# Shaping a minibinder for a RelE/ParE family toxin

A tyrosine on a helix near the start of the chain marks this site on a type II toxin-antitoxin system RelE/ParE family toxin from Paratractidigestivibacter sp. The structures and effects described here all come from computation, not experiment.

Target sequence: MVRLLARAYEDLLGLDAHHGRTGGAEPFPSDVVIDKLRLLEEFPLAGPLHHDRYLADRGYRKLLADKWLAIYRVEGNDVLVARVFHQRADYLKGLKGAFGE

Starting minibinder: MKEAIKKMAKELGVDADKALEDADNGMENVPKNPSARSLILPISSWKIIKELTAQMMEAIKNGDEEKIRELLAEAGEKGLLNLLVVIILRKLQ

Folding the sequences together gives this model.
Amino acid sequence: MVRLLARAYEDLLGLDAHHGRTGGAEPFPSDVVIDKLRLLEEFPLAGPLHHDRYLADRGYRKLLADKWLAIYRVEGNDVLVARVFHQRADYLKGLKGAFGE
Amino acid sequence: MKEAIKKMAKELGVDADKALEDADNGMENVPKNPSARSLILPISSWKIIKELTAQMMEAIKNGDEEKIRELLAEAGEKGLLNLLVVIILRKLQ
């Protein structure tokens, strides 16, 4: 089952903060990411291991949805989505800090 | 307003300070802490939590305490209360 950590929910909410109303045509960034993440229900290993060795050693993978990058890992029968970043964000230093590093 | 929300959450059985702590430890905490599992919800809950969050922020902006209590109770019935409390308290910072 695909599950989201609290911080991933907050990241997704933040993606939509500046989304203008378009008359209903353009999807919210969060919905684009959510739709891509649903693929992990069937293909939990679809995202490659993260390029950073520290994260990869801990089983973290990345899944690209449009310009957003979801950071996740498989835990038993669950897929745990930890964070969602802009693909060009410099997130590694802050993310490794969450592990106490 | 943050203390009022913490008090209302406590009345519904949620320790807001503990929930915030569990959310901060999220990436390493999940397999070890059963109470943190209430903060980790199926992807199918996304639209509901998005709507509840928007309504909570509007109610807070309007000072509508009755609506705030109503939304917290709805979240409790849907198993989303701990997550909603964390989201709202962090937005109020």

Each step makes one or more swaps in the template, the best binder so far, and is judged against it.

## W46→I

Problem: Binder W46, on helix 4, packs against target Y9, L12, L13, S30 and I34 and hydrogen-bonds to D31. What is the predicted effect of W46→I on binding?

Solution: Negative. Isoleucine touches only target L4 and I34. It is probably too small to span this surface, and it lacks the indole's hydrogen-bond donor.

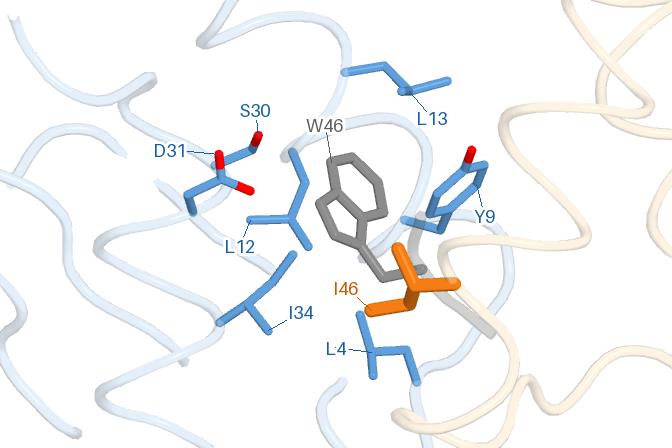
W46→I near target Y9, L12, L13, D31 and I34, with the old side chain gray, the new one orange and target residues blue. These views use one predicted model apiece and draw its polar contacts as dashes; the discussion ignores those that don't recur across predictions.

## L39→F and S45→W

Problem: Binder L39 shares a backbone hydrogen bond with target A6, and binder S45 grazes target Y9. Are L39→F and S45→W together predicted to help or hurt?

Solution: Neither. F39 keeps the bond and packs against A6, while W45 still only grazes Y9. The template stands.

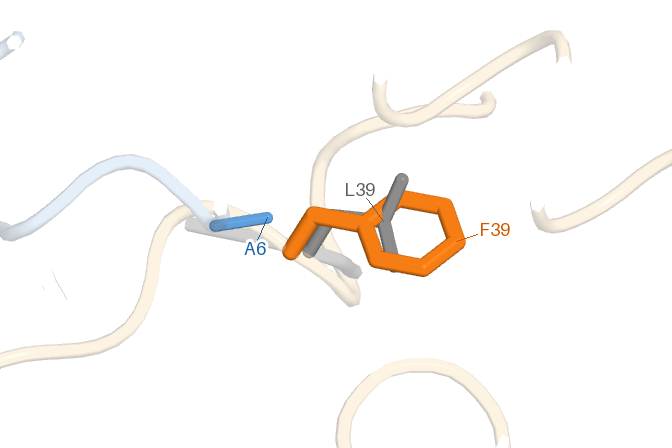
L39→F beside target A6.

## L41→I

Problem: Binder loop residue L41 hydrogen-bonds through its backbone to target L4 and Y9, and packs against Y9. What consequence does L41→I have for modelled binding?

Solution: Essentially none, so the template stays. I41 keeps the L4 bond and packs against both residues, while Y9 finds other hydrogen-bond partners. The similar side chains seem interchangeable here.

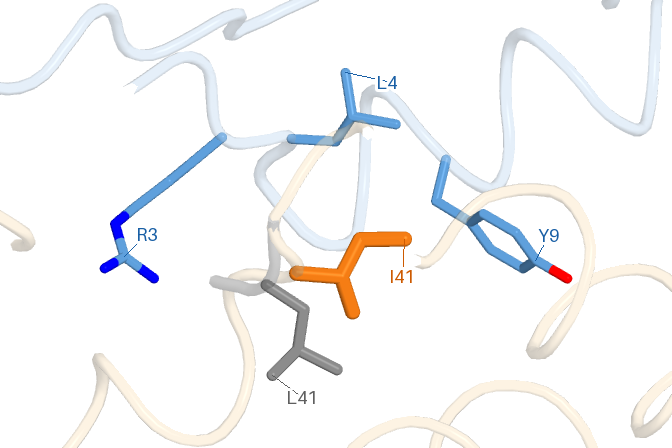
L41→I with target R3, L4 and Y9.

## P42→T

Problem: Binder loop residue P42 rests on target M1, and its backbone hydrogen-bonds to target Y9. What is the net predicted effect of P42→T?

Solution: A net loss in binding. Threonine still touches M1 but loses the Y9 bond. Proline's ring may hold the loop in a suitable shape.

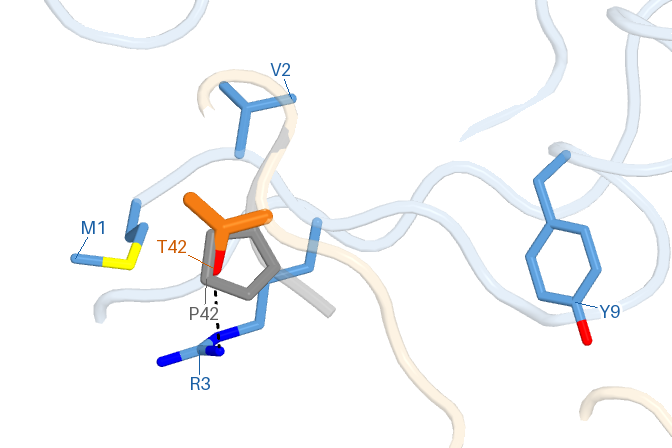
P42→T with target M1, V2, R3 and Y9.

## I43→V

Problem: Binder I43 pairs its backbone with target V2 and packs against V2, L4, I34 and L37. Does I43→V improve predicted affinity?

Solution: No, it holds steady, as does the template. Valine loses L37 but keeps the rest, so a slightly shorter nonpolar group apparently suffices.

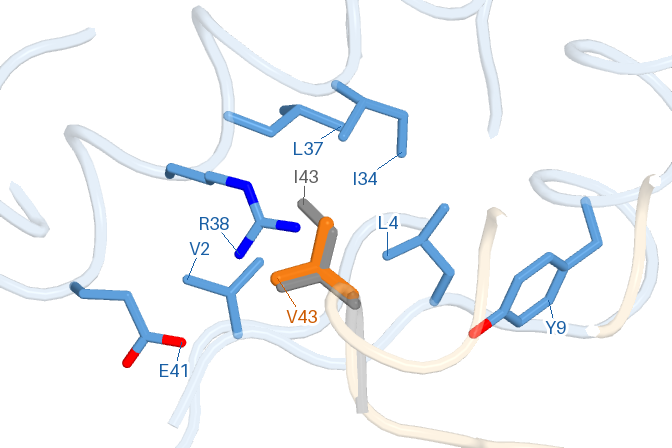
I43→V among target V2, L4, I34 and L37.

## L83→V

Problem: Binder L83, on helix 6, packs against target A6 and Y9. How does L83→V affect computed binding?

Solution: Positively, and V83 enters the template. Valine touches only Y9, but binder L41 and W46 gain packing on target L4, and binder L39's backbone now bonds to Y9. Despite some lost contacts, the smaller residue may let the surrounding interface settle better.

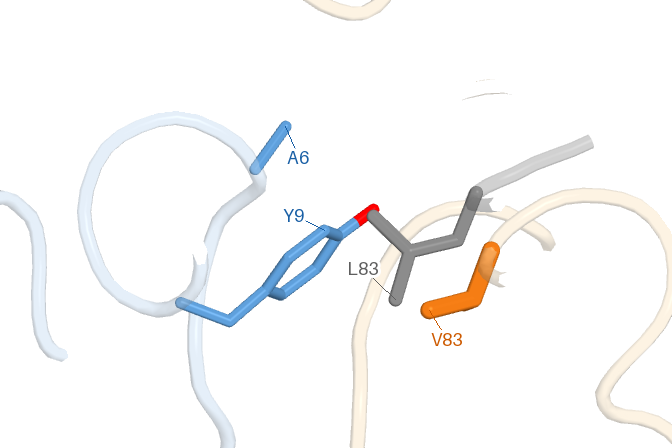
L83→V beside target A6 and Y9.

## R90→H

Problem: Binder R90, on helix 6, packs against target E10 and forms a salt bridge with it. Does R90→H help or hurt in the model?

Solution: Neither, and R90 stays. Histidine packs against E10 and hydrogen-bonds to it, which seems an adequate substitute.

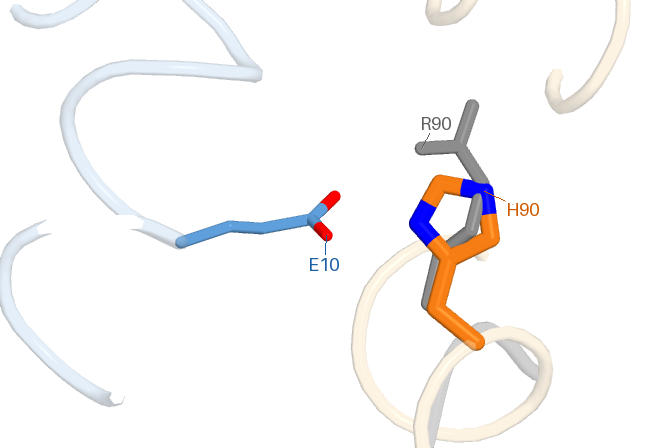
R90→H beside target E10.

## E28→R and P31→Q

Problem: Binder E28 lies against target F99, and binder P31 against target E75. What do E28→R and P31→Q mean for predicted binding?

Solution: Little changes, and neither is kept. R28 hydrogen-bonds to the backbone of target A98, while Q31 only brushes E75. Gains and losses may cancel.

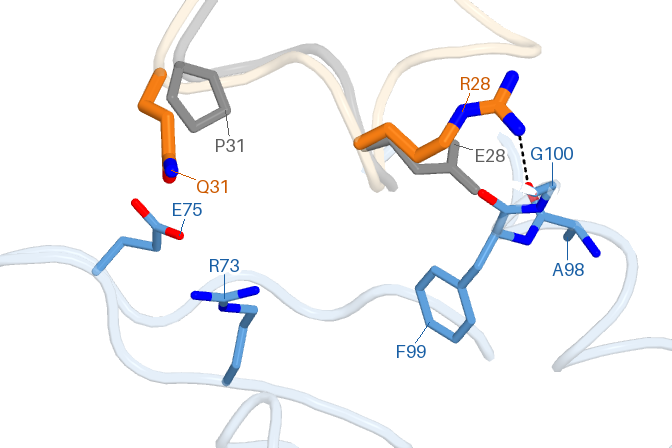
E28→R and P31→Q near target E75, A98 and F99.

## I43→T and I87→V

Problem: Binder I43 now packs against target V2, L4, I34 and R38, while binder I87 covers target Y9 and L13. What is the net computed effect of I43→T with I87→V?

Solution: A net loss in binding. T43 trades packing on R38 for a backbone hydrogen bond to it, and V87 keeps its partners. A hydroxyl among nonpolar groups or a looser fit at 87 could be responsible, but this step cannot separate them.

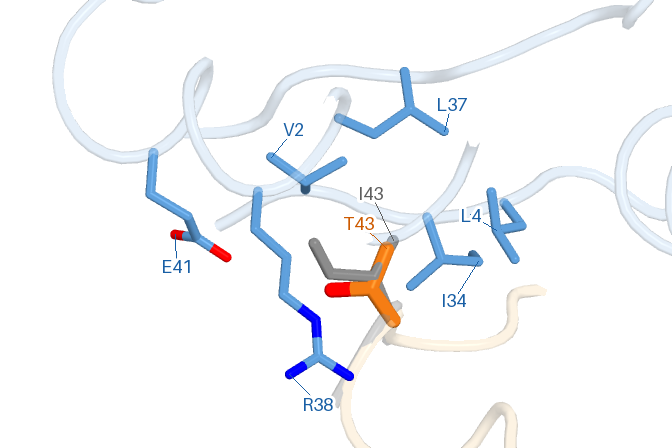
I43→T among target V2, L4, I34 and R38.

## L39→F on the V83 template

Problem: The backbone of binder L39 now hydrogen-bonds to target Y9. Does L39→F alone improve predicted affinity?

Solution: No, it drops. The bond survives, and the ring adds no packing. Binder R37 comes near the like-charged target R3, but the contacts offer no firm explanation.

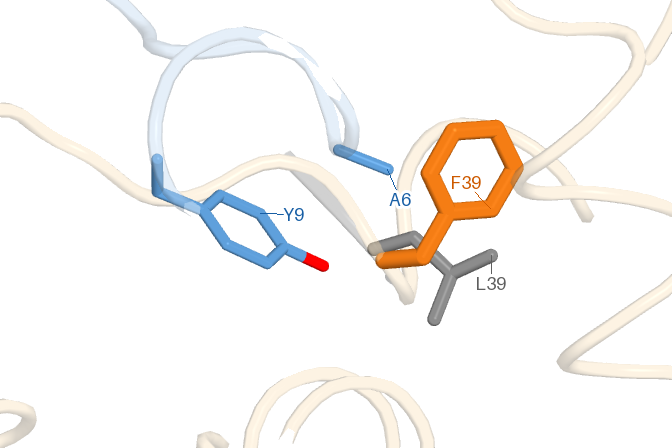
L39→F near target A6 and Y9.

## R90→M

Problem: Binder R90 still forms its salt bridge with target E10. What is the expected effect of R90→M on binding?

Solution: Negative. Methionine packs against E10 without a polar bond. Since histidine is tolerated, the carboxylate probably needs a polar partner more than a full positive charge.

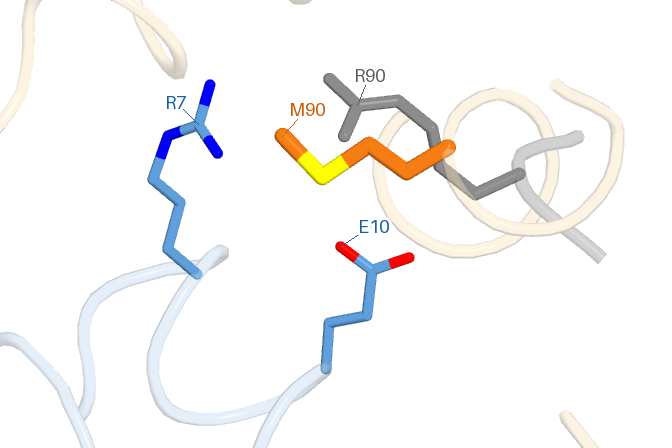
R90→M near target R7 and E10.

## I87→S

Problem: Binder I87, on helix 6, packs against target Y9 and L13. Is I87→S predicted to help or hurt?

Solution: It hurts badly. Serine hardly reaches either residue, and binder W46 loses its contact with target L4 and a hydrogen bond to target S30. A small polar group probably leaves this hydrophobic patch poorly covered.

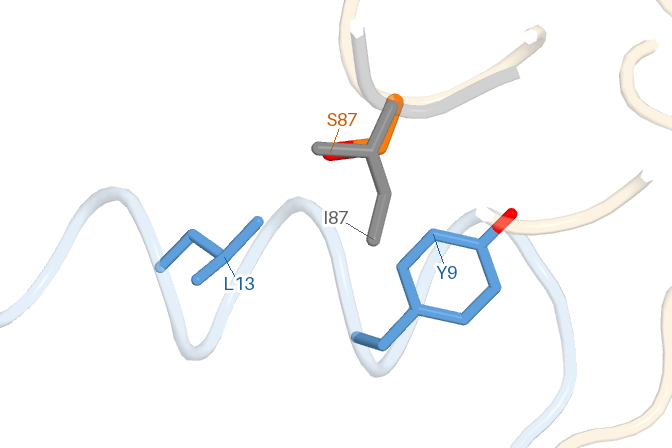
I87→S beside target Y9 and L13.

## V30→I

Problem: Binder loop residue V30 only skims target L5 and L80 in this template. What consequence does V30→I have for modelled binding?

Solution: None to speak of, so V30 remains. Isoleucine does pack against L5, but that seems too small a gain to matter.

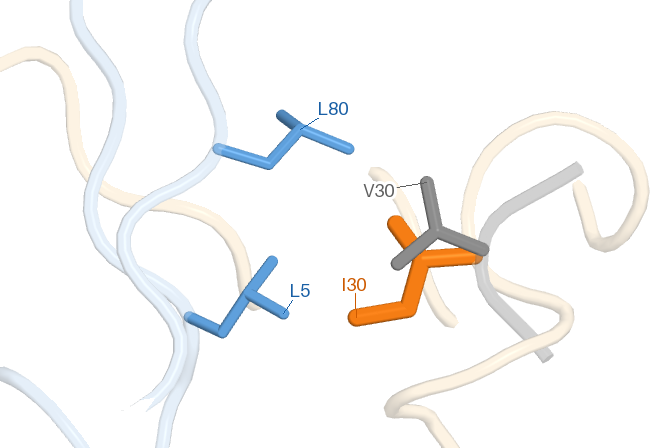
V30→I near target L5 and L80.

## L41→P

Problem: Binder L41 pairs its backbone with target L4 and packs against L4 and Y9. What is the net predicted effect of L41→P?

Solution: A net gain in binding, and P41 joins the template. It keeps the L4 backbone bond and Y9 packing, and adds a backbone bond to Y9. Binder V30 also settles against target R73, E75 and L80. Unlike leucine or isoleucine, proline restrains the backbone, which may preshape the loop.

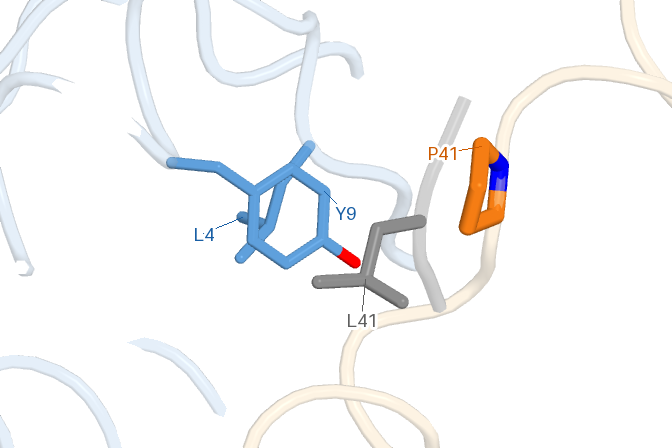
L41→P with target L4 and Y9.

## G26→Q and K50→R

Problem: Binder G26 scarcely meets target L5. Binder K50 packs against target L13 and forms a salt bridge with target D31. Do G26→Q and K50→R improve predicted affinity?

Solution: Yes, and both enter the template. Q26 packs against L5 and hydrogen-bonds to the backbone of target A6. R50 bridges target D16 and D31, packs against F28 and hydrogen-bonds to S30, as its broad guanidinium group can serve several partners. Either swap, or both, could account for the gain.

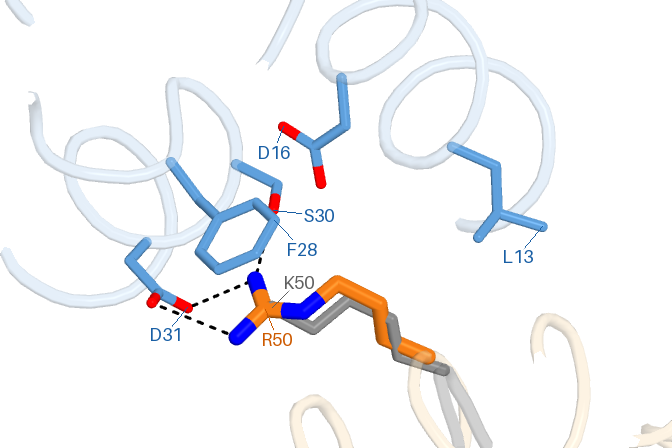
K50→R among target L13, D16, F28, S30 and D31.

## R50→A

Problem: Binder R50, on helix 4, engages target D16, F28, S30 and D31. How does R50→A affect computed binding?

Solution: Negatively, and by a wide margin. Alanine loses all these contacts and just grazes target L13. The acidic patch evidently favors a long, positive side chain, though this does not show that arginine beats lysine.

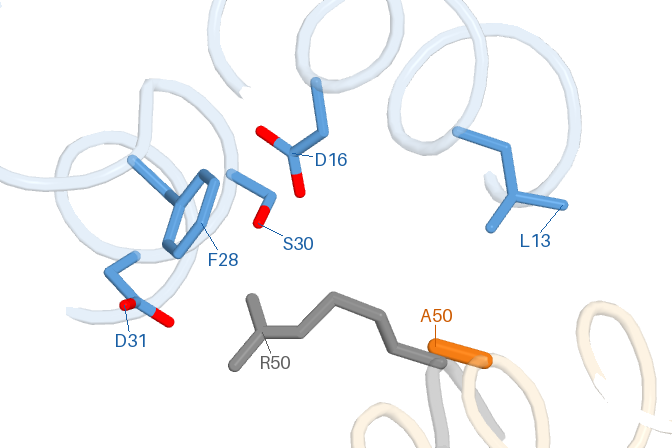
R50→A among target L13, D16, F28, S30 and D31.

## L39→F on the Q26, P41, R50, V83 template

Problem: Binder L39 again offers a backbone hydrogen bond to target Y9. Is L39→F predicted to help or hurt here?

Solution: It hurts. F39 has no lasting contact with the target, and binder W46 loses its hydrogen bond to target S30. The lost Y9 bond cannot be the whole story, since the same swap also hurts on the V83 template, where that bond survives.

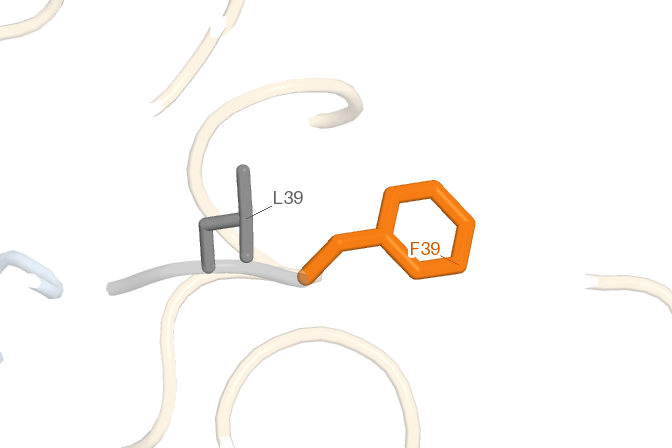
L39→F, with the old binder overlaid on the new pose and no target residue near enough to be drawn.

## What the target asks of a binder

The best design carries G26→Q, L41→P, K50→R and L83→V. It is predicted to bind far better than the starting minibinder, and its modelled interface is a confident one.

Final sequence: MKEAIKKMAKELGVDADKALEDADNQMENVPKNPSARSLIPPISSWKIIRELTAQMMEAIKNGDEEKIRELLAEAGEKGLLNVLVVIILRKLQ

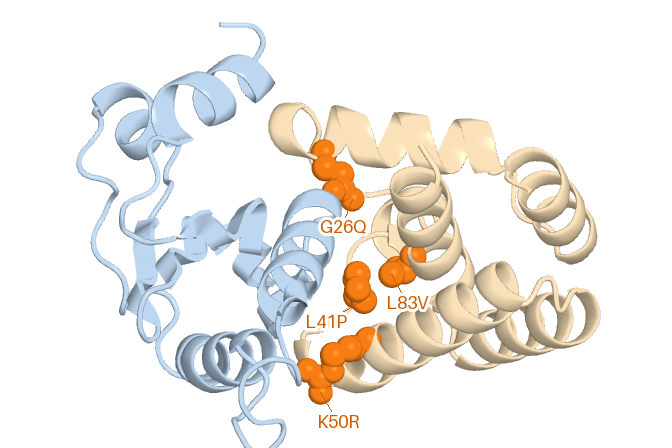
The final complex, with the target pale blue, the binder pale orange and side chains that differ from the start as orange spheres.

The predictions favor nonpolar cover around target Y9 and L13, with tryptophan at binder position 46, isoleucine at 87 and the compact valine at 83. Along the target's first strand, where binder positions 41 and 43 make backbone bonds to L4 and V2, they favor prolines at 41 and 42 and isoleucine or valine at 43.

The target's acidic residues are best met by polar partners in these models: arginine at binder position 50 for D16 and D31, and arginine or histidine at 90 for E10. Glutamine at 26 fits against target L5 and A6, though its separate contribution is untested.

The predictions argue against shrinking binder position 46 or 50, and against serine at 87, methionine at 90, threonine at 42 and phenylalanine at 39.